Designing an antibody Fv against an HPF/RaiA family protein

The starting design was an antibody Fv directed at an HPF/RaiA family ribosome-associated protein from candidate phyla bacteria. Every structure and every change in binding described here was predicted, not measured.

Target sequence: MADITLTTAFSTVMGPDQEAIKRLLTETVEQIAQDDKSFTRAKLVFTESDERCGLTAELDGVKKEGVPLQLDLETLEDAQTAAGARAQLKEALRLYFRRVMGKP

Starting design: VH: QVQLVQSGAEVKKPGSSVKVSCKASGGSINDDAISWVRQAPGQGLEWMGWIAPLFGTTNYAQKFQGRVIITADESSNTAYMELNSLKSEDTAVYYCAKLPQGAFRGGRFTNHRAMDIWGQGTMVTVSS VL: DIVLTQTPLSLPVSLGDQASISCRSSQSLQYSSGNTYLHWYLQKPGQSPKLLIYKASNRASGVPDRFSGSGSGTDFTLKISRVEAEDLGVYFCSQSFRIPSITFGAGTKLELK

Backbone model:
Amino acid sequence: MADITLTTAFSTVMGPDQEAIKRLLTETVEQIAQDDKSFTRAKLVFTESDERCGLTAELDGVKKEGVPLQLDLETLEDAQTAAGARAQLKEALRLYFRRVMGKP
Amino acid sequence: QVQLVQSGAEVKKPGSSVKVSCKASGGSINDDAISWVRQAPGQGLEWMGWIAPLFGTTNYAQKFQGRVIITADESSNTAYMELNSLKSEDTAVYYCAKLPQGAFRGGRFTNHRAMDIWGQGTMVTVSS
Amino acid sequence: DIVLTQTPLSLPVSLGDQASISCRSSQSLQYSSGNTYLHWYLQKPGQSPKLLIYKASNRASGVPDRFSGSGSGTDFTLKISRVEAEDLGVYFCSQSFRIPSITFGAGTKLELK
Repeated sequence: MADITLTTAFSTVMGPDQEAIKRLLTETVEQIAQDDKSFTRAKLVFTESDERCGLTAELDGVKKEGVPLQLDLETLEDAQTAAGARAQLKEALRLYFRRVMGKP
Repeated sequence: QVQLVQSGAEVKKPGSSVKVSCKASGGSINDDAISWVRQAPGQGLEWMGWIAPLFGTTNYAQKFQGRVIITADESSNTAYMELNSLKSEDTAVYYCAKLPQGAFRGGRFTNHRAMDIWGQGTMVTVSS
Repeated sequence: DIVLTQTPLSLPVSLGDQASISCRSSQSLQYSSGNTYLHWYLQKPGQSPKLLIYKASNRASGVPDRFSGSGSGTDFTLKISRVEAEDLGVYFCSQSFRIPSITFGAGTKLELK
């Protein structure tokens, strides 16, 4: 089981809906860690402003300078109920994590 | 074509519980979220909560938090809504409905987020 | 919570009339993508609600083209170009803009004069 720290900042999303997004992100990253077994610790920073979302990661102490992973709020909200949106989120995170760790 | 068939009408006493079933056919219960909506006699529609069975996640309207439990059983292709500590104002028709999956269109995921398939409704009467 | 206000609450008509029903939201239901999460349902007497219009203007499968939805942001309209007997019942608007919560308007009863 991976050790996941998630720091968040929200601009337009209010309390209970913030917690739903936090849960979604944490659960998805846990699943990636379990499936790929490529890291055991993740420090994530998530920001939401005006429907735009950015995420950065430090995985097992490794982080990469550069542009955060871009996500949009509408898609994140759909990922709570729709399998297609959840799968898309998971794949976007997996690809980003490979870039952070220097994998092809 | 997916169809939702609900369990039959129930008469309950105040303080008891009811569990309404919603069986899907023509598709998997896991493909979509299942929402529960109620309608008291002569009144409008009131959303109670939903479950996303593939992920096991539930969300409840604040009004029902602590009294409602929504579950799903993949093996029977059935969702359930249990309402506890019944009162006379819980007398209503209870509906289940599907929130369908979205699709990828032009580089963007889209979902209409509407309840497109509804069960027939289950009358629950709470009386002393 | 997002509040939906429908007007009128009762709409008496003659068959063949044009009918127009309004739904106003307490906040915008539209993302910058253009997606607008306002829906219309019809509940005929003794029946379950049935989806008519999703995302403001899209007719659900099997819905006749005499039904049209319009609007964006906070103000929405359902129009029936020629009312038929099968159109009588209660029309509800509904929003799913801020998941997880879903809310409904109070309904508009379309009934014969």

Residues are numbered sequentially along each chain. Binder residues are marked heavy or light, and all others belong to the target.

The Fv sat mainly on the largely helical stretch from D72 to R86. At its acidic end, heavy R108 formed salt bridges with D72 and E74, heavy R113 with E77 and D78, and light R98 with E77. Light Y31, S32, S33, N35 and Y37 supplied hydrogen bonds to E51, E74 and E77. Further along, heavy A33, W50, F55 and F109 packed around the mostly small side chains from T81 to A85.

1. Swapping in heavy F55→E and light Y37→H left a weaker predicted binder. Heavy F55, in CDR-H2, had rested against A83 and R86, while light Y37, in CDR-L1, had hydrogen-bonded to E74. The variant could not be placed reliably, so its contacts were unknown. Losing either large aromatic side chain could have been costly, and the starting design remained the current lead.

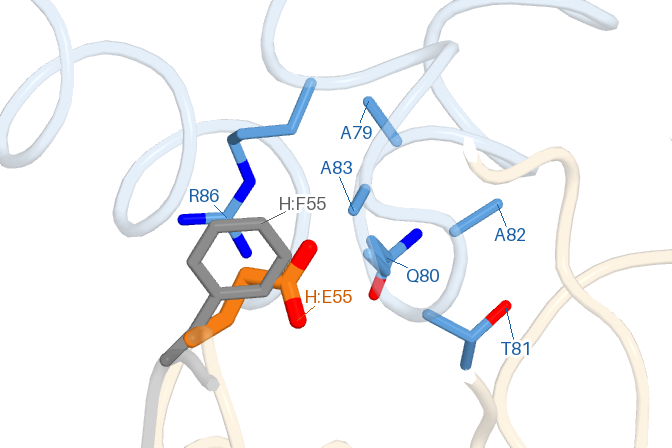
Heavy F55→E laid onto the earlier pose near Q80, T81, A83 and R86, with the old side chain gray, the new one orange and target residues blue. Each close-up shows one of several predicted models, with close polar atoms joined by dashes; only those that persist from model to model count as bonds in the text.

2. The next edit was heavy T57→K, and the computed verdict was a large gain. In CDR-H2, threonine had only grazed E27, Q80 and R86, whereas the longer lysine packed against Q80. Heavy W50 gave up Q80, but heavy F55 gained Q80 and T81, and heavy F104 reached Q88. The added reach probably helped the loop settle around Q80. This variant became the current lead.

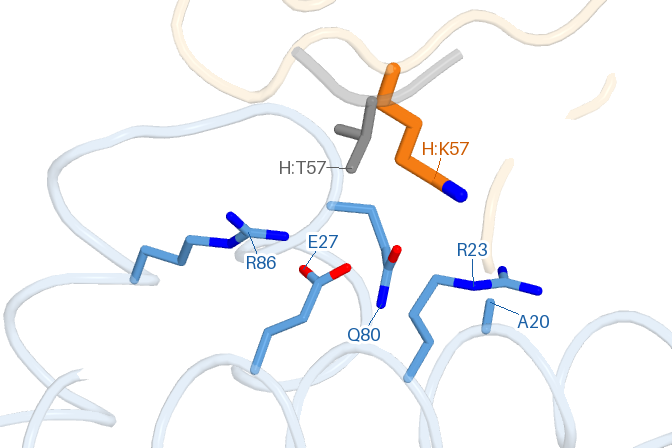
Heavy T57→K with target residues E27, Q80 and R86.

3. Once heavy L99→V and light I99→L were in the sequence, predicted affinity was far lower. Heavy L99, in CDR-H3, had made no lasting target contact, while light I99, in CDR-L3, had lain against D17, E77 and Q80. No dependable pose emerged. Both edits kept hydrophobic character, which suggested a problem of shape, but this step could not separate them. Both were dropped.

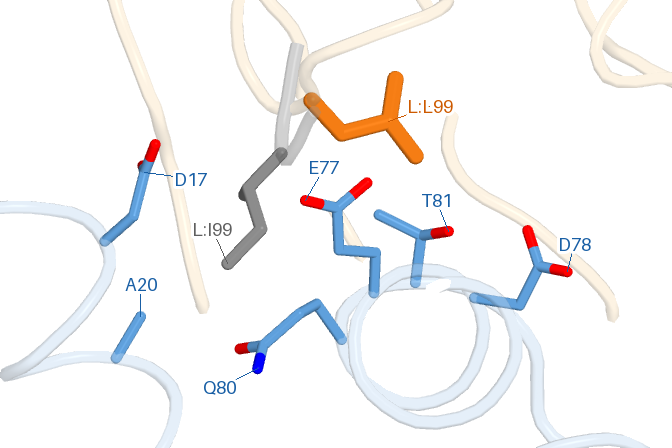
Light I99→L with target residues D17, E77 and Q80.

4. Heavy A33→I rendered the modelled binder much less potent at binding than the current lead. This CDR-H1 position touched T81 before and after. However, heavy F55 lost Q80, light Y31 traded E51 for L73, and light S32 lost a hydrogen bond to E51. The bulkier, branched side chain may have disturbed the seating of both chains. Alanine stayed.

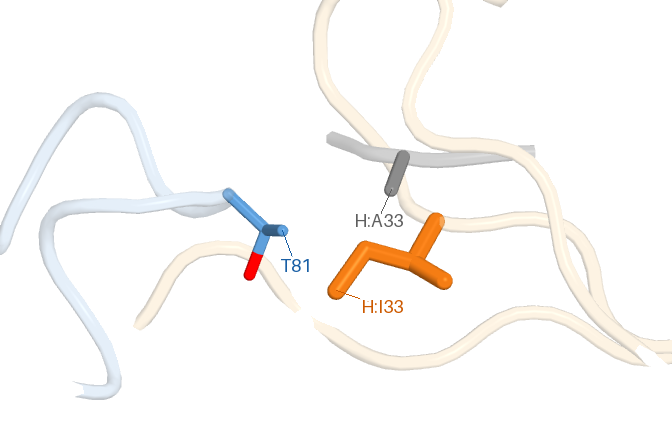
Heavy A33→I beside target residue T81.

5. With heavy R108→P in place, predicted binding fell sharply. In the current lead this CDR-H3 arginine formed a salt bridge with D72, and the variant gave no trustworthy pose for comparison. Proline removes the positive charge and restricts the backbone, and either effect could have accounted for the loss. The edit was discarded.

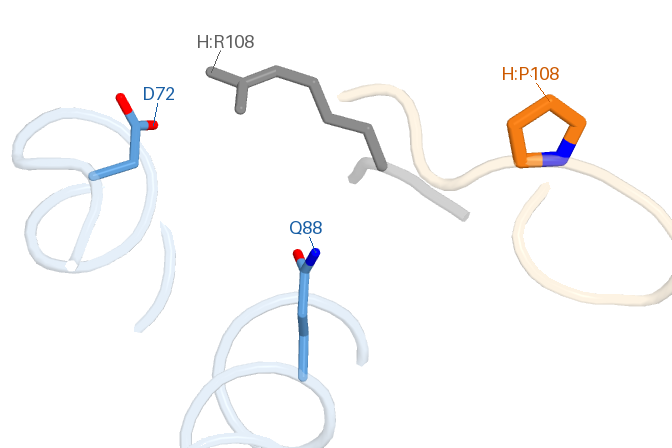
Heavy R108→P laid onto the earlier pose, with target residues D72 and Q88.

6. For computed binding to the target, heavy A52→S was very harmful. The CDR-H2 alanine had packed against T81, but serine held no steady contact and the pose shifted. Heavy A33 left T81 and heavy F55 left Q80 and T81, although light Y37 gained packing on E74. A hydroxyl probably suited this close, nonpolar contact poorly. Alanine was retained.

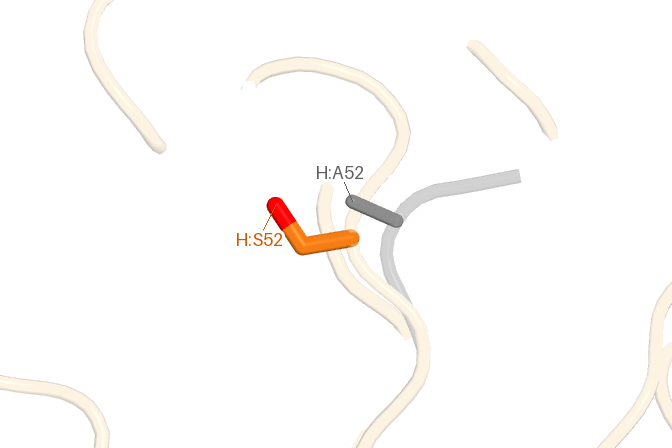
Heavy A52→S, with the old binder laid onto the new pose and no target residue near enough to draw.

7. Swapping in light Y31→F left the Fv a weaker predicted binder. The CDR-L1 tyrosine had contacted E51, E74 and E77, hydrogen-bonding to the last. Phenylalanine lay against E51, L73 and E74, but had no hydroxyl to offer E77. Light R98 and light I99 also lost packing on E77, and the latter on D17. The hydrogen bond appeared to organize this corner, and tyrosine stayed.

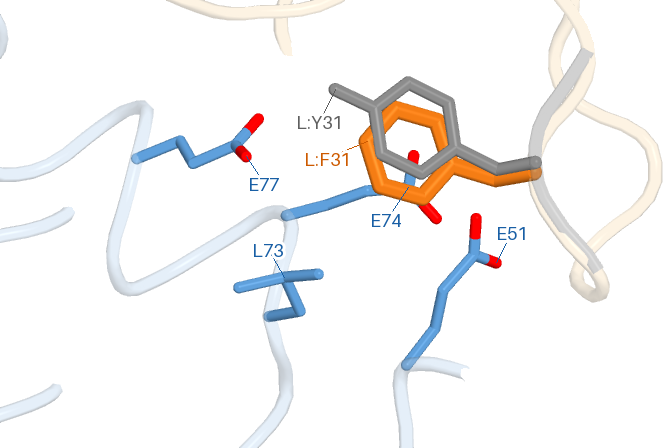
Light Y31→F among target residues E51, L73, E74 and E77.

8. Heavy F109→Y and heavy D116→G came together, and the predicted verdict was a gain. Both lay in CDR-H3. Tyrosine kept the packing on A82, G84 and A85 and the backbone hydrogen bond to Q88, but lost D78. Heavy position 116 had no steady target contact in either form. Meanwhile, heavy F55 released A83, and heavy D31 gained a backbone-to-backbone hydrogen bond with it. That bond, or one less negative charge against an acidic site, may have helped, but neither edit could be credited alone. Both entered the current lead.

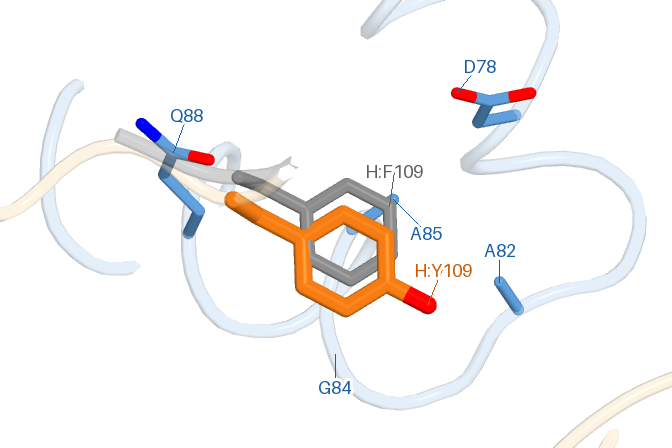
Heavy F109→Y with target residues D78, A82, G84, A85 and Q88.

9. Once light I99→L was in the sequence by itself, modelled affinity was lower. Isoleucine had packed against D17, E77 and Q80, whereas leucine only brushed D17 and E77. Because the two are isomers, the position of the branch probably determined the fit. This edit may also have contributed to the loss in step 3, and it was again set aside.

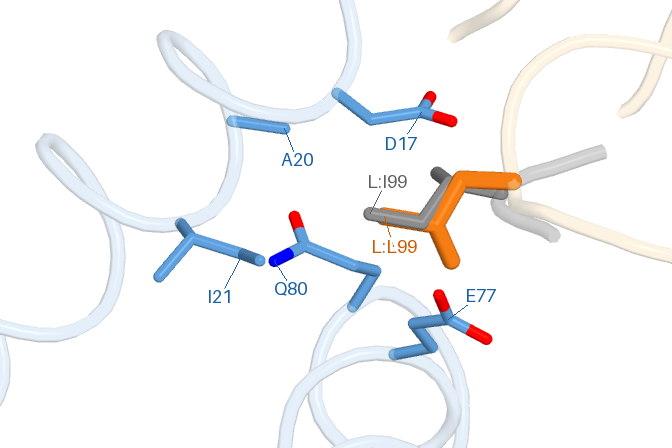
Light I99→L near target residues D17, A20, E77 and Q80.

10. Heavy D32→S with light Y31→R rendered the binder about as potent as the current lead in predicted binding. In CDR-H1, heavy D32 had packed on A82, which serine scarcely reached. Light R31 kept contact with E51 and E74 and formed salt bridges with E51 and E77, supplying the polar partner that phenylalanine had lacked. Elsewhere, heavy Y109 exchanged its hydrogen bond to Q88 for packing, light S32 gained packing on E51, and heavy A52 and light N35 lost packing on T81 and E74, respectively. Gains and losses may have cancelled, and neither edit was kept.

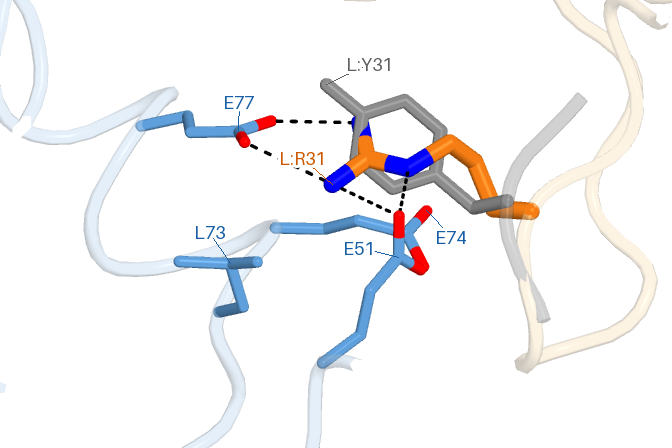
Light Y31→R with target residues E51, E74 and E77.

11. With heavy A52→S in place, now in the newer lead, computed binding fell. Alanine had again rested on T81, while serine only skimmed Q80 and T81. The loss was smaller than in step 6 and came without the wider rearrangement. Two backgrounds thus suggested a preference for a nonpolar methyl group here, and alanine stayed.

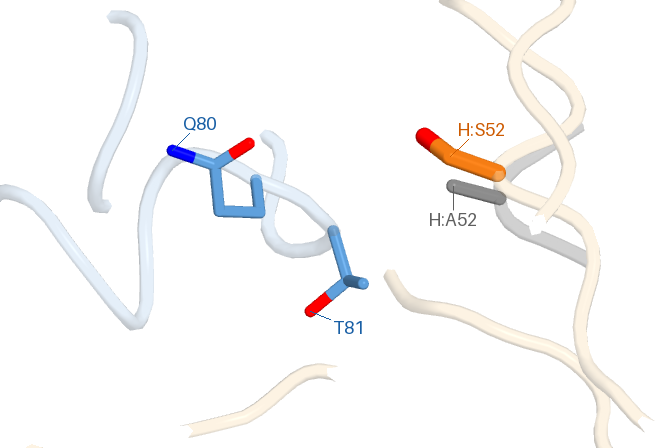
Heavy A52→S beside target residues Q80 and T81.

12. For predicted binding, heavy R108→K was beneficial. In the current lead, the arginine no longer paired with D72 and merely grazed Q88. Lysine packed against D72 and restored the salt bridge, while heavy D32 gained packing on T81. Unlike proline, lysine preserved both charge and backbone freedom, and its compact charged tip may have fitted beside D72 more easily than arginine's. The edit was carried forward.

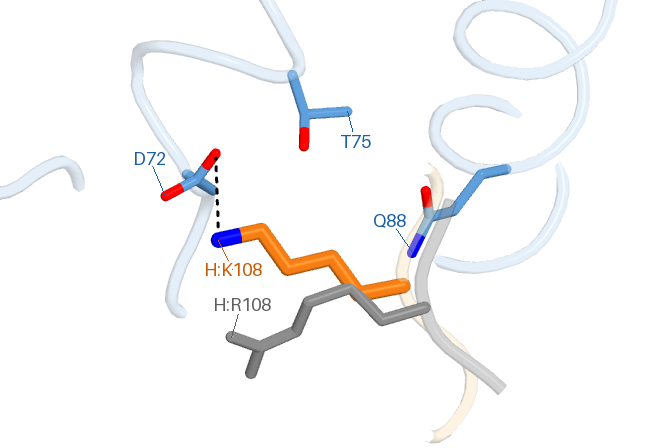
Heavy R108→K with target residues D72, T75 and Q88.

13. Swapping in heavy Y109→L left a far weaker modelled binder. Leucine retained G84, A85 and the backbone hydrogen bond to Q88, but lost A82. Heavy D32 also lost packing on T81, and light I99 on D17 and E77. Glycine and alanine leave a shallow surface, which a broad aromatic ring probably covered better than a branched aliphatic group. Tyrosine was kept.

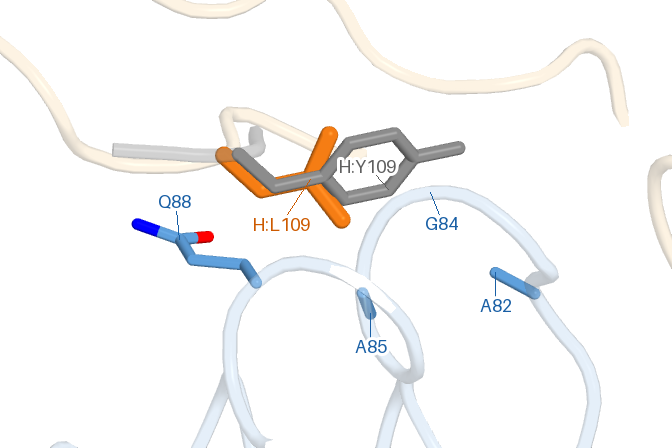
Heavy Y109→L with target residues A82, G84, A85 and Q88.

14. The next edit was heavy F55→V, and the computed verdict was a large loss. Phenylalanine had spanned Q80, T81, A82 and R86, but valine reached only R86. Heavy D32 also lost its hydrogen bond to T81 and its packing on T81 and A82. A large ring seemed necessary to cover this patch, a reading consistent with step 1. The edit was dropped.

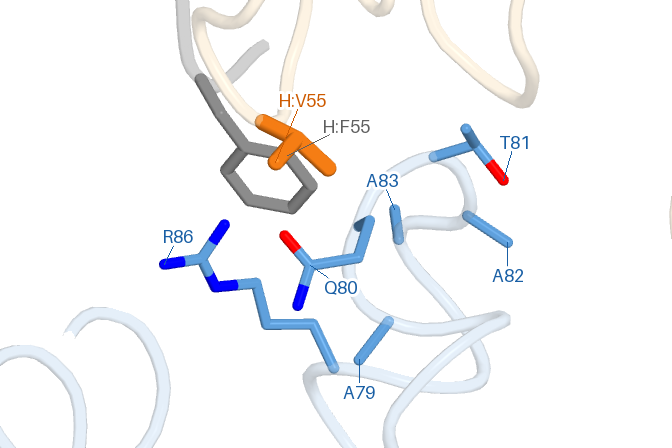
Heavy F55→V with target residues Q80, T81, A82 and R86.

15. Once light Y37→H was in the sequence on its own, expected affinity was much lower. Both tyrosine and histidine hydrogen-bonded to E74, so the contacts did not explain the result. Keeping a hydrogen bond was evidently no guarantee of keeping predicted affinity. The current lead was unchanged.

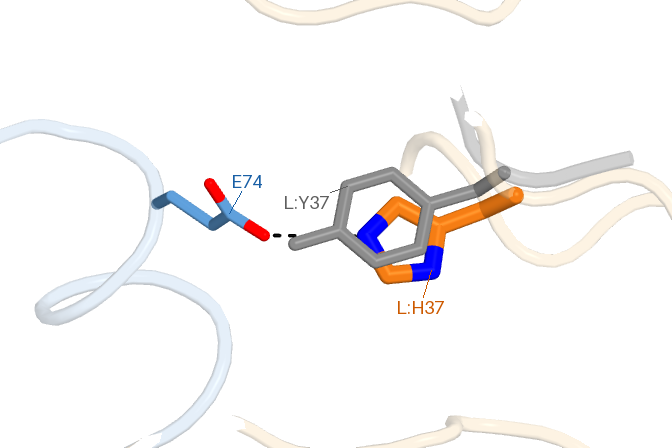
Light Y37→H beside target residue E74.

16. Light S32→G with light Y37→W rendered the binder far less potent in predicted binding. Glycine kept the backbone hydrogen bond to E51 but lost the one from the serine side chain. Tryptophan still bonded to E74 and also packed against it, while light Y31 gained L73 and light I99 lost D17. The missing hydroxyl, the larger ring or both could have unsettled CDR-L1. Neither edit was retained.

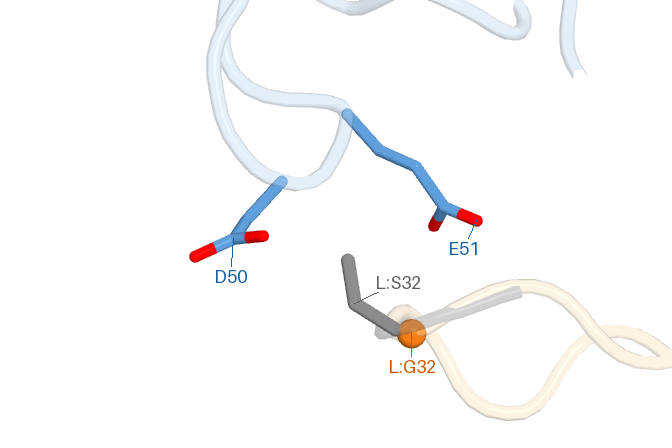
Light S32→G with target residues D50 and E51.

17. With heavy N111→D in place, modelled binding fell steeply. This CDR-H3 position lay against D78 before and after, although heavy D32 lost packing on T81. Aspartate has nearly the shape of asparagine, so repulsion between its carboxylate and D78 was the likely cause. Asparagine stayed.

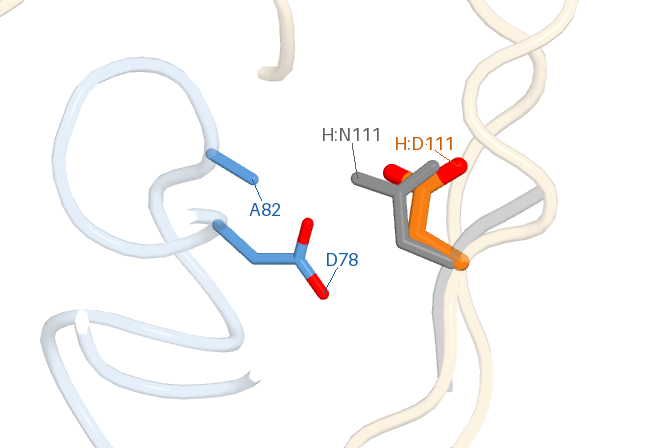
Heavy N111→D with target residues D78 and A82.

The best design overall was the lead from step 12, carrying heavy T57→K, R108→K, F109→Y and D116→G with an unchanged light chain. It was predicted to bind far better than the starting design, and its interface was modelled with confidence.

Final design: VH: QVQLVQSGAEVKKPGSSVKVSCKASGGSINDDAISWVRQAPGQGLEWMGWIAPLFGKTNYAQKFQGRVIITADESSNTAYMELNSLKSEDTAVYYCAKLPQGAFRGGKYTNHRAMGIWGQGTMVTVSS VL: DIVLTQTPLSLPVSLGDQASISCRSSQSLQYSSGNTYLHWYLQKPGQSPKLLIYKASNRASGVPDRFSGSGSGTDFTLKISRVEAEDLGVYFCSQSFRIPSITFGAGTKLELK

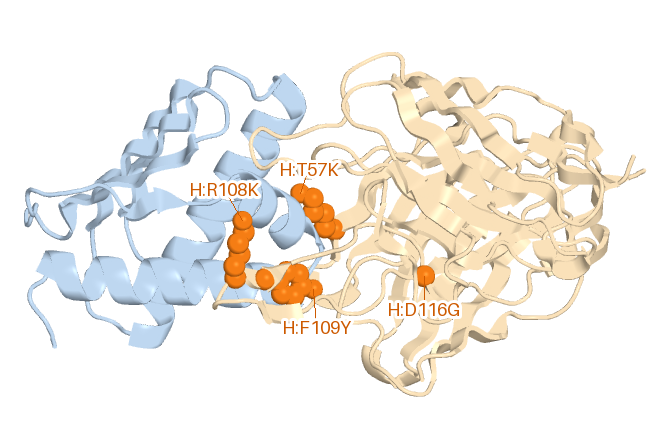
The whole final complex, with the target pale blue, the binder pale orange and the side chains that differ from the start as orange spheres.

Against the target's acidic patch, the predictions favored positive charges and hydrogen-bond donors: heavy K108 at D72, heavy R113 at E77 and D78, light R98 at E51 and E77, and light Y31, S32, S33, N35 and Y37 around E51, E74 and E77. Neutral heavy N111 suited D78, and the beta-branched light I99 fitted against D17, E77 and Q80.

From Q80 to R86, they favored aromatic rings at heavy 55 and 109, small nonpolar alanines at heavy 33 and 52 beside T81, and a long lysine at heavy 57, which hydrogen-bonded to Q80 in the final model.

The predictions argued against an acid facing D78, proline at heavy 108, bulk at heavy 33, a hydroxyl at heavy 52, and aliphatic replacements for the rings at heavy 55 and 109. Even the modest-looking light Y31→F, light Y37→H and light I99→L lowered predicted binding.